# Reshaping a minibinder for a PRC-barrel domain

The binder covers a mixed patch on a PRC-barrel domain-containing protein from Anaerolineales, where greasy side chains and exposed backbone lie beside charged residues.

Target sequence: MFHQLFYRQRPRNENALTMLRDKKLRRGTAVWTADGHDIGHALRLHHRQNDVNPDLKLYGSYLELFSIPFGGATYIPTDFIRDYDPADNKLLLSVTLKDIAKETWNRMPLFIAHRQTTIEPLA

Starting binder, 82 residues: MSEEEIEEEEAEAKVEIERYEPKDFSPFVIASLFQYPGDKEVQELANKLREAIKANDKEKAIEYAVKLFVRNLKLKRERGPQ

A model of the two together, with the target as the first chain:
Amino acid sequence: MFHQLFYRQRPRNENALTMLRDKKLRRGTAVWTADGHDIGHALRLHHRQNDVNPDLKLYGSYLELFSIPFGGATYIPTDFIRDYDPADNKLLLSVTLKDIAKETWNRMPLFIAHRQTTIEPLA
Amino acid sequence: MSEEEIEEEEAEAKVEIERYEPKDFSPFVIASLFQYPGDKEVQELANKLREAIKANDKEKAIEYAVKLFVRNLKLKRERGPQ
């Protein structure tokens, strides 16, 4: 059986993570959508453990942010982080407000709720 | 959600909402704070928030928005998501 038939999880976007670490993403960084909405501030990163539910379509790493319009904790895959400008303390997403609502990223993924992640705190 | 968790969420809400100007209380933001329309306290706080926004009263808008957010958290704990 080919690996794709039993493994629907997305590989971790190491380029995005390297960029965030090199630029020292900080807790409280303002998070902006692609359509220009400031939706909240960054809290921490969650890194999926590799053997979690291989039949589910899961991303490798998530940014947790606190968002008033989304009612609290919101979990955005790091794949959708376009850029981080530490001079402006601004994190820019590649997704819109509607994209986030459509994906229901305002709900905690079950593997995070079940503590199947490594949590990386932001300073 | 324990009382300690609510206090932590309230602190995060204060951090975020204190950054708001009255123009940042968009209809989308306000709708997100009005998840339990049947609750009397939610209705009262939402009306006060709307009045503060119309009056361009940043300090009152922040106060009522934080209170409204916390009320929604407590209702969510008691009743579950709507």

At the outset, the binder's first helix crosses target His41, Phe66 and Ile68. Its second helix meets target Pro69, Phe70 and Leu97, and its fourth reaches target Phe66, Ile68 and Gly71. Nothing here was made or tested, so structures and binding outcomes alike are computed.

Each step mutates the template, meaning the best design so far. Mutations always refer to the binder.

## Step 1: Glu12Thr + Glu16Gln

Is binding impaired by Glu12Thr + Glu16Gln?

Result: Yes, it is predicted to be impaired, so the template stays. In the binder's first helix, Glu12 forms a salt bridge with target Arg27, and both glutamates hydrogen-bond to target His41. The variant has no reliable placement. Losing the acids may loosen this helix, but neither mutation can be blamed individually.

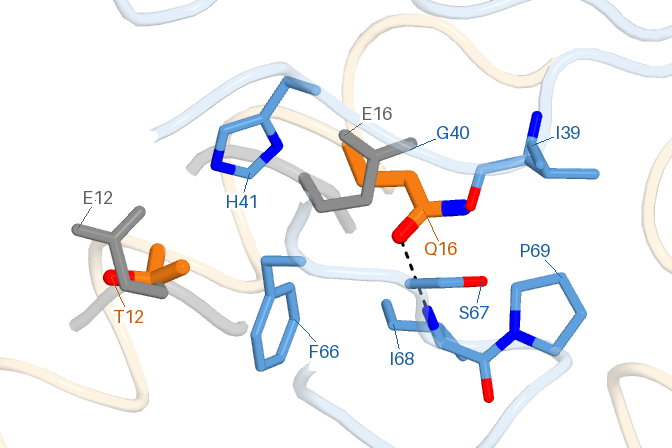
Glu12Thr + Glu16Gln near target His41, Phe66 and Ile68, with old side chains gray, new ones orange and target residues blue. In every panel, a dashed line is a polar contact in that particular model; the discussion ignores those that don't recur across predictions.

## Step 2: Arg19Glu

Should the Arg19Glu variant bind worse than the template?

Result: Yes, the model expects worse binding, and we drop it. Binder Arg19, in the first helix, has no consistent partner, and the variant cannot be positioned confidently. Contacts leave this unexplained, though a new acid might be repelled by target Asp38.

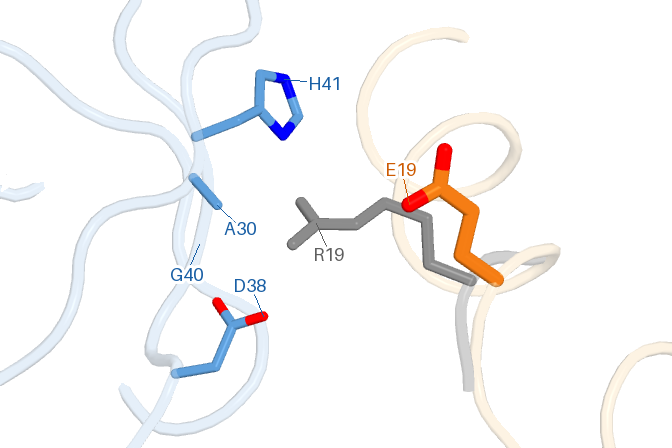
Arg19Glu, overlaid on the template's pose, near target Ala30 and Asp38.

## Step 3: Leu33Ile + Phe69Lys

If the binder carried Leu33Ile + Phe69Lys, would binding get stronger?

Result: No, predicted binding weakens sharply, and the template stands. Binder Leu33 only grazes target Ile68, whereas binder Phe69, in the fourth helix, rests against target Phe66, Ile68 and Gly71. No trustworthy pose emerges. Replacing an aromatic ring with a charge on this greasy patch is the likelier cause.

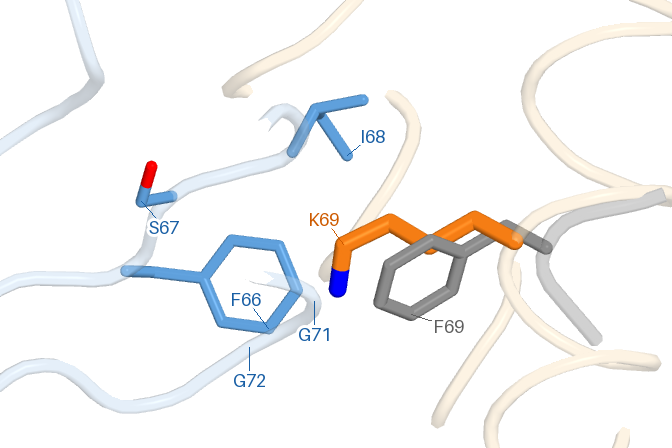
Phe69Lys, overlaid on the template's pose, near target Phe66, Ile68 and Gly71.

## Step 4: Phe28Leu + Leu73Met

What's the binding outcome of Phe28Leu + Leu73Met?

Result: A large predicted improvement, and both mutations enter the template. Binder Leu28, in the second helix, keeps the phenylalanine's contacts with target Pro69 and Leu97 but trades Phe70 for His37. Binder Met73 reaches target Gly71, where leucine had no steady partner. Binder Arg19 also engages target Ala30 and the Gly40 backbone. The pair may let the helices settle more snugly.

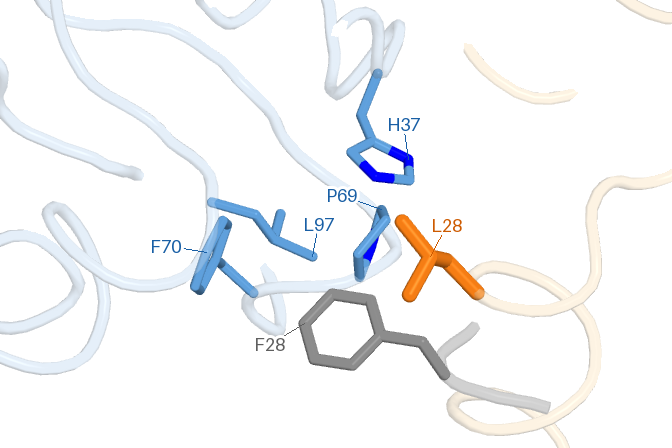
Phe28Leu among target His37, Pro69, Phe70 and Leu97.

## Step 5: Glu16Gln + Met73Thr

Is binding impaired by Glu16Gln + Met73Thr?

Result: Yes, in the prediction, so neither is kept. The binder adopts a different pose. Its Gln16 lies against target Leu43 and Phe66, without the glutamate's hydrogen bond to His41. Its shorter Thr73 leaves target Gly71 and just brushes Met108. Either loss could matter.

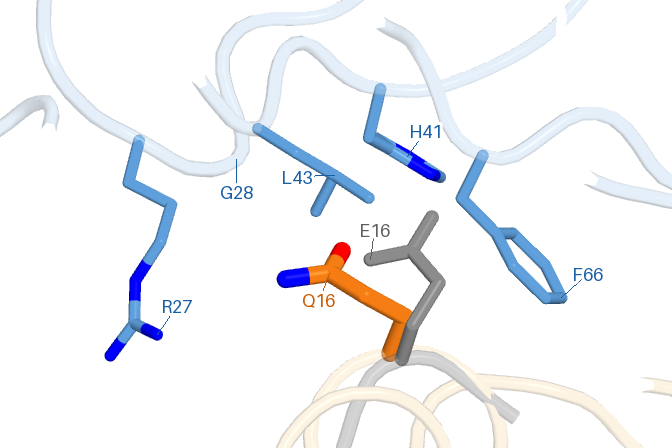
Glu16Gln near target His41, Leu43 and Phe66, with the old binder overlaid on the new pose.

## Step 6: Pro22Gly + Val70Ala

Should the Pro22Gly + Val70Ala variant bind worse than the template?

Result: No, it is expected to bind better and becomes the template. Neither binder position, 22 in a loop or 70 in the fourth helix, touches the target consistently before or after. A freer loop or less internal bulk might help the helices sit, but contacts offer no explanation.

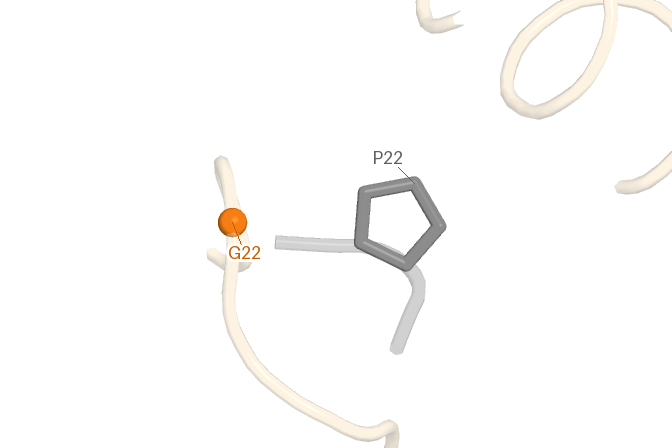
Pro22Gly, with no target residue close enough to draw.

## Step 7: Glu16Asp + Arg19Phe

Would Glu16Asp + Arg19Phe make binding stronger?

Result: No, modelled binding becomes much weaker, and we discard the pair. Binder Arg19 now forms a salt bridge with target Asp38 and a hydrogen bond to the Gly40 backbone; a phenylalanine side chain can supply neither. Shortening binder Glu16 might also strain its bond to target His41. The variant's placement is too uncertain to check.

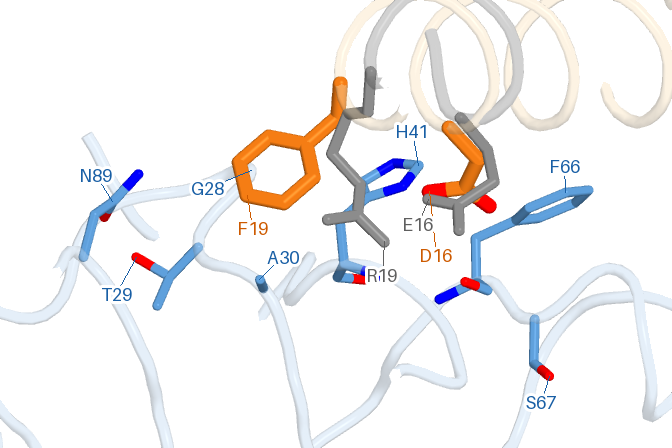
Glu16Asp + Arg19Phe, overlaid on the template's pose, near target Ala30, His41 and Phe66.

## Step 8: Leu33Lys

What does Leu33Lys do to binding?

Result: It brings a predicted improvement and joins the template. In the binder's second helix, leucine skims target Ile68, while lysine has no regular partner. The pose shifts: binder Glu8 pairs with target Arg27 and binder Pro27 meets target His37, while binder Leu28 leaves target His37 and Leu97. The benefit looks indirect, perhaps because lysine prefers facing water.

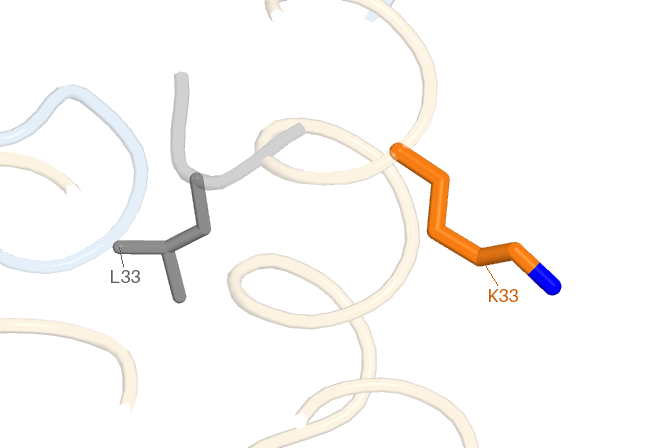
Leu33Lys, with no target residue close enough to draw.

## Step 9: Glu16Asp + Pro27Asp

Is binding impaired by Glu16Asp + Pro27Asp?

Result: No, predicted binding is preserved, and without a gain the template stays. Binder Asp16 still hydrogen-bonds to target His41. Binder Asp27 gives up proline's contacts with target Pro69 and Leu97 but bonds to His37 and the Asp38 backbone, possibly an even trade. Tolerance of Asp16 here casts suspicion on Arg19Phe in step 7.

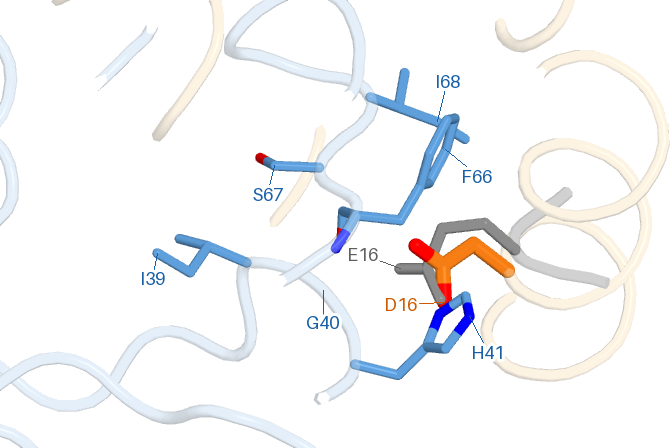
Glu16Asp beside target Gly40, His41 and Ile68.

## Step 10: Asn72Lys

Should the Asn72Lys variant bind worse than the template?

Result: Yes, far worse by prediction, so it is dropped. Binder Asn72, in the fourth helix, lightly touches target Ile68, Pro69 and Gly71. Lysine adds a hydrogen bond to the target's Pro69 backbone, but binder Pro27 loses target Pro69 and binder Phe34 loses target Lys102. The longer side chain may disturb the second helix's fit.

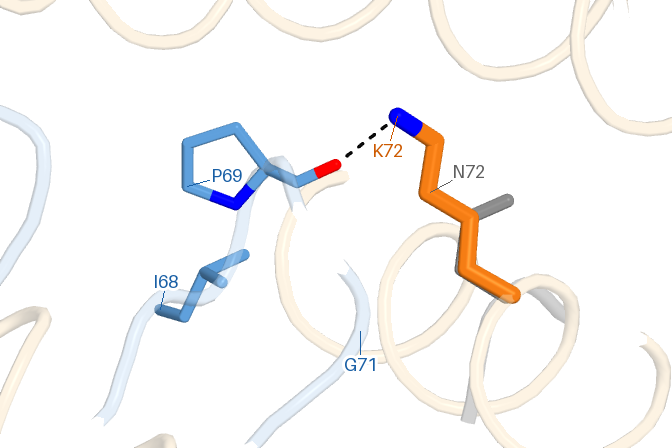
Asn72Lys beside target Ile68, Pro69 and Gly71.

## Step 11: Asn72Met

If the binder carried Asn72Met, would binding get stronger?

Result: No, it is computed to weaken greatly, and asparagine stays. Methionine only grazes target Gly71, the pose shifts, and binder Pro27 leaves target His37 and Pro69. Since charged and neutral replacements both fare badly, length looks like the shared problem.

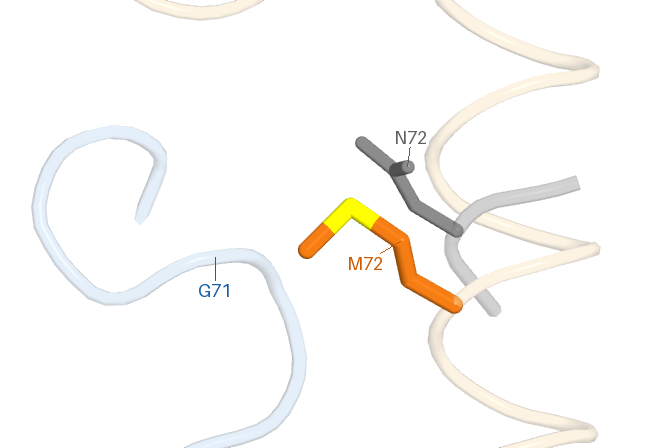
Asn72Met near target Gly71, with the old binder overlaid on the new pose.

## Step 12: Glu5Lys + Met73Glu

What's the binding outcome of Glu5Lys + Met73Glu?

Result: A large predicted reduction, leaving the template unchanged. Binder position 5 has no steady partner either way. Binder Glu73 loses methionine's contact with target Gly71, and several second-helix contacts disappear. A carboxylate probably suits this bare stretch of backbone poorly, although the mutation is not isolated.

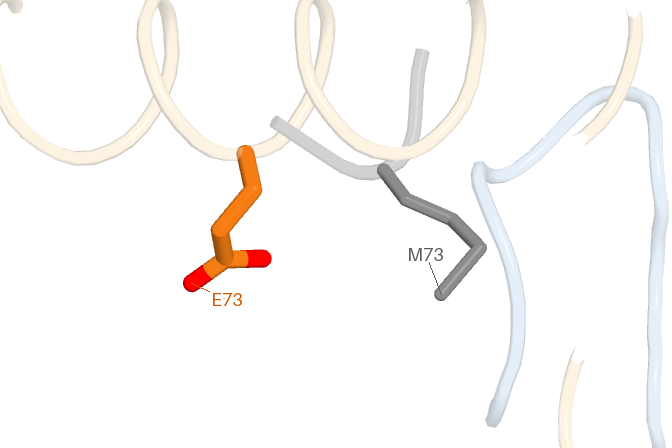
Met73Glu, with no target residue close enough to draw.

## Step 13: Ser32Phe + Lys76Leu

Is binding impaired by Ser32Phe + Lys76Leu?

Result: Yes, severely in the model, so we keep neither. Binder Lys76, in the fourth helix, hydrogen-bonds to the backbone of target Ala73 and Asn106. Leucine touches target Gly71 and Asn106 but cannot donate those bonds. Binder Phe32, like serine, makes only glancing contact, so its bulk offers little apparent compensation.

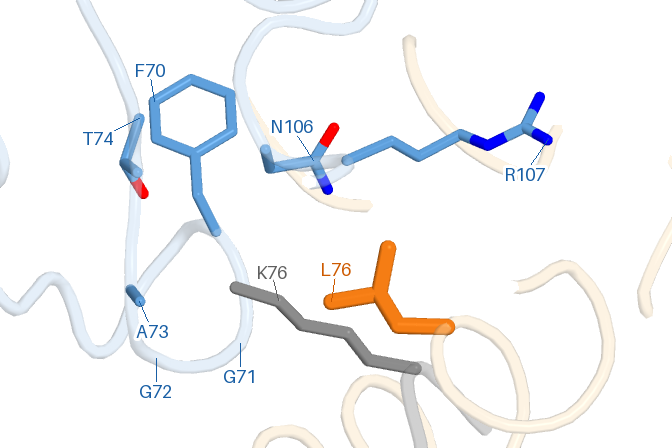
Lys76Leu near target Gly71, Ala73 and Asn106.

## Step 14: Glu5Gln + Ile17Val

Should the Glu5Gln + Ile17Val variant bind worse than the template?

Result: No, the prediction is about the same, and the template stays. Both positions sit in the binder's first helix. Gln5 remains unpartnered, and Val17 brushes target Ile68 as isoleucine does. These mild changes seem to leave the important contacts alone.

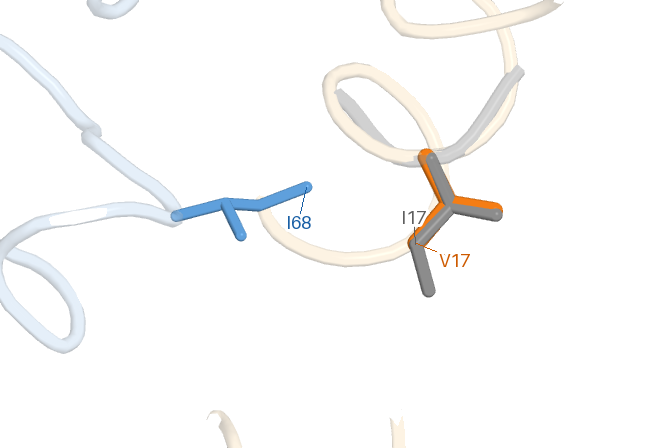
Ile17Val beside target Ile68.

## Step 15: Tyr36Leu

Would Tyr36Leu strengthen binding?

Result: No, expected binding falls steeply, so tyrosine stays. This binder loop residue only skims target Asn106, and leucine loses that touch. Farther away, binder Pro27 leaves target His37 and Pro69, and binder Leu28 leaves target Ile68. The ring may help position the second helix, since its own contact hardly explains the loss.

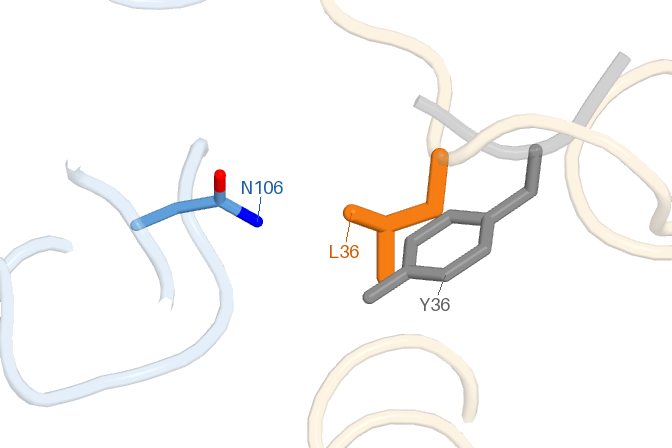
Tyr36Leu near target Asn106.

## Step 16: Glu12Lys + Lys76Arg

What's the binding outcome of Glu12Lys + Lys76Arg?

Result: No meaningful predicted shift, and the template holds. Binder Arg76 keeps the backbone bonds to target Ala73 and Asn106 and also lies along Gly71 and Gly72. Binder Lys12 loses the glutamate's contacts, including target Arg27 and His41, and binder Glu8 loses its salt bridges. From this pair alone, we cannot tell whether arginine offsets a cost.

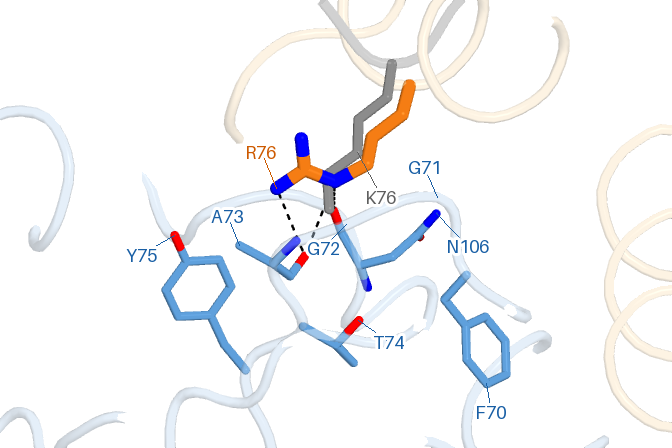
Lys76Arg along target Gly71, Gly72, Ala73 and Asn106.

## Step 17: Glu12Lys

Is binding impaired by Glu12Lys alone?

Result: No, it is preserved in the model, and again the template stays. Binder Lys12 disengages, binder Glu8 loses target Arg27 and Arg44, and binder Glu9 leaves target Phe66. These contacts appear dispensable, perhaps because water competes for exposed charges. Arginine therefore had little to offset in step 16.

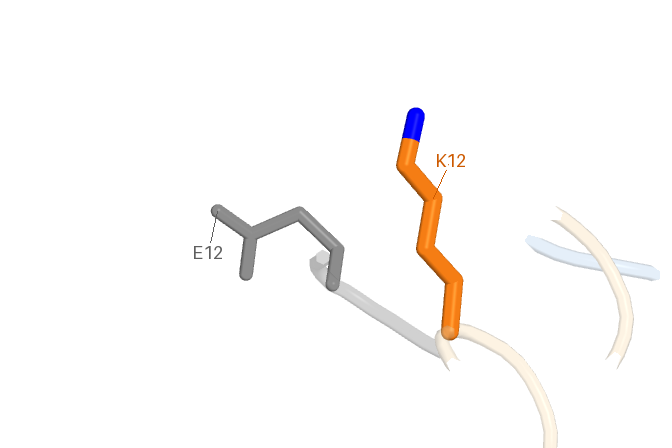
Glu12Lys, with no target residue close enough to draw.

## Step 18: Ala13Val + Ile30Phe

Should the Ala13Val + Ile30Phe variant bind worse than the template?

Result: Yes, the model expects much worse binding, and we set it aside. Binder Val13 still meets target Phe66, but binder Phe30 loses isoleucine's contact with target Leu97. The pose shifts, and binder Leu28 and Ala31 leave target Pro69 and Phe70, respectively. Extra bulk at either site could unseat the helices.

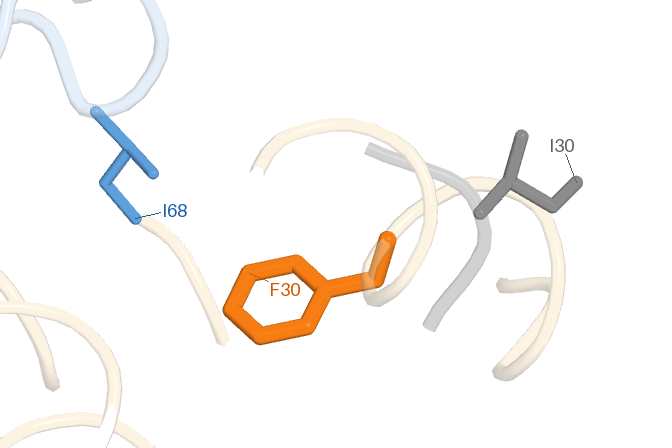
Ile30Phe near target Ile68, with the old binder overlaid on the new pose.

## Step 19: Leu28Phe + Met73Ser

If the binder carried Leu28Phe + Met73Ser, would binding get stronger?

Result: No, predicted binding weakens, so the template remains. Binder Phe28 still touches target Ile68 and Pro69, and binder Ser73 still touches target Gly71. However, binder Glu16 loses target Phe66 and binder Phe34 loses target Lys102. This supports the pairing from step 4 without separating its members.

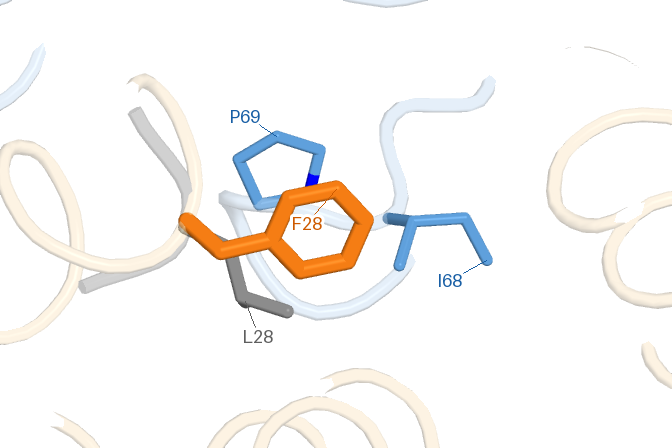
Leu28Phe against target Ile68 and Pro69.

## The final design

The best design is the template from step 8, carrying Pro22Gly + Phe28Leu + Leu33Lys + Val70Ala + Leu73Met. It is predicted to bind far better than the start, with a confidently modelled interface.

Final sequence: MSEEEIEEEEAEAKVEIERYEGKDFSPLVIASKFQYPGDKEVQELANKLREAIKANDKEKAIEYAVKLFARNMKLKRERGPQ

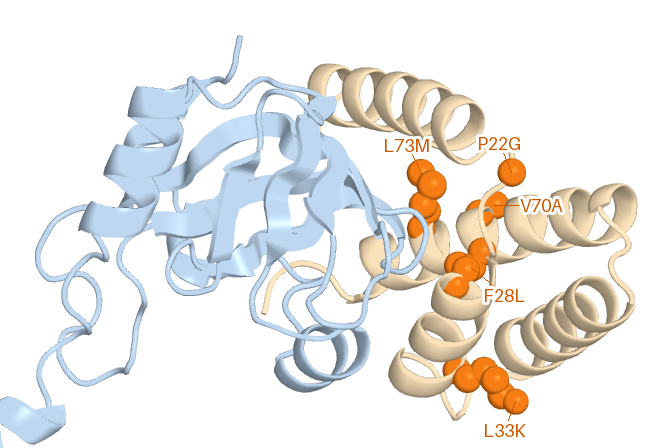
The final complex, target pale blue and binder pale orange, with side chains that differ from the start as orange spheres.

## What this target wants

The predictions favor close nonpolar cover for the target's stretch from Phe66 to Gly71. On the binder, that means an aromatic Phe69, Leu28 together with Met73, and modest side chains at Ala13, Ile30 and Ala31. Variants putting a charge at binder position 69 or 73, or enlarging 13 and 30 together, fare much worse.

Around that patch, the predictions favor specific polar partners: binder Arg19 for target Asp38 and the Gly40 backbone, an acid at binder position 16 for target His41, and lysine or arginine at binder position 76 for the backbone of target Ala73 and Asn106. Much of this evidence comes from paired mutations. The salt bridges from binder Glu8 and Glu12 appear optional.

Finally, the predictions favor Lys33, Tyr36 and Asn72 on the binder, although they make little or no direct contact. Avoid long side chains at 72, leucine at 36, and changes that pull the binder's second helix away from target His37 and Pro69.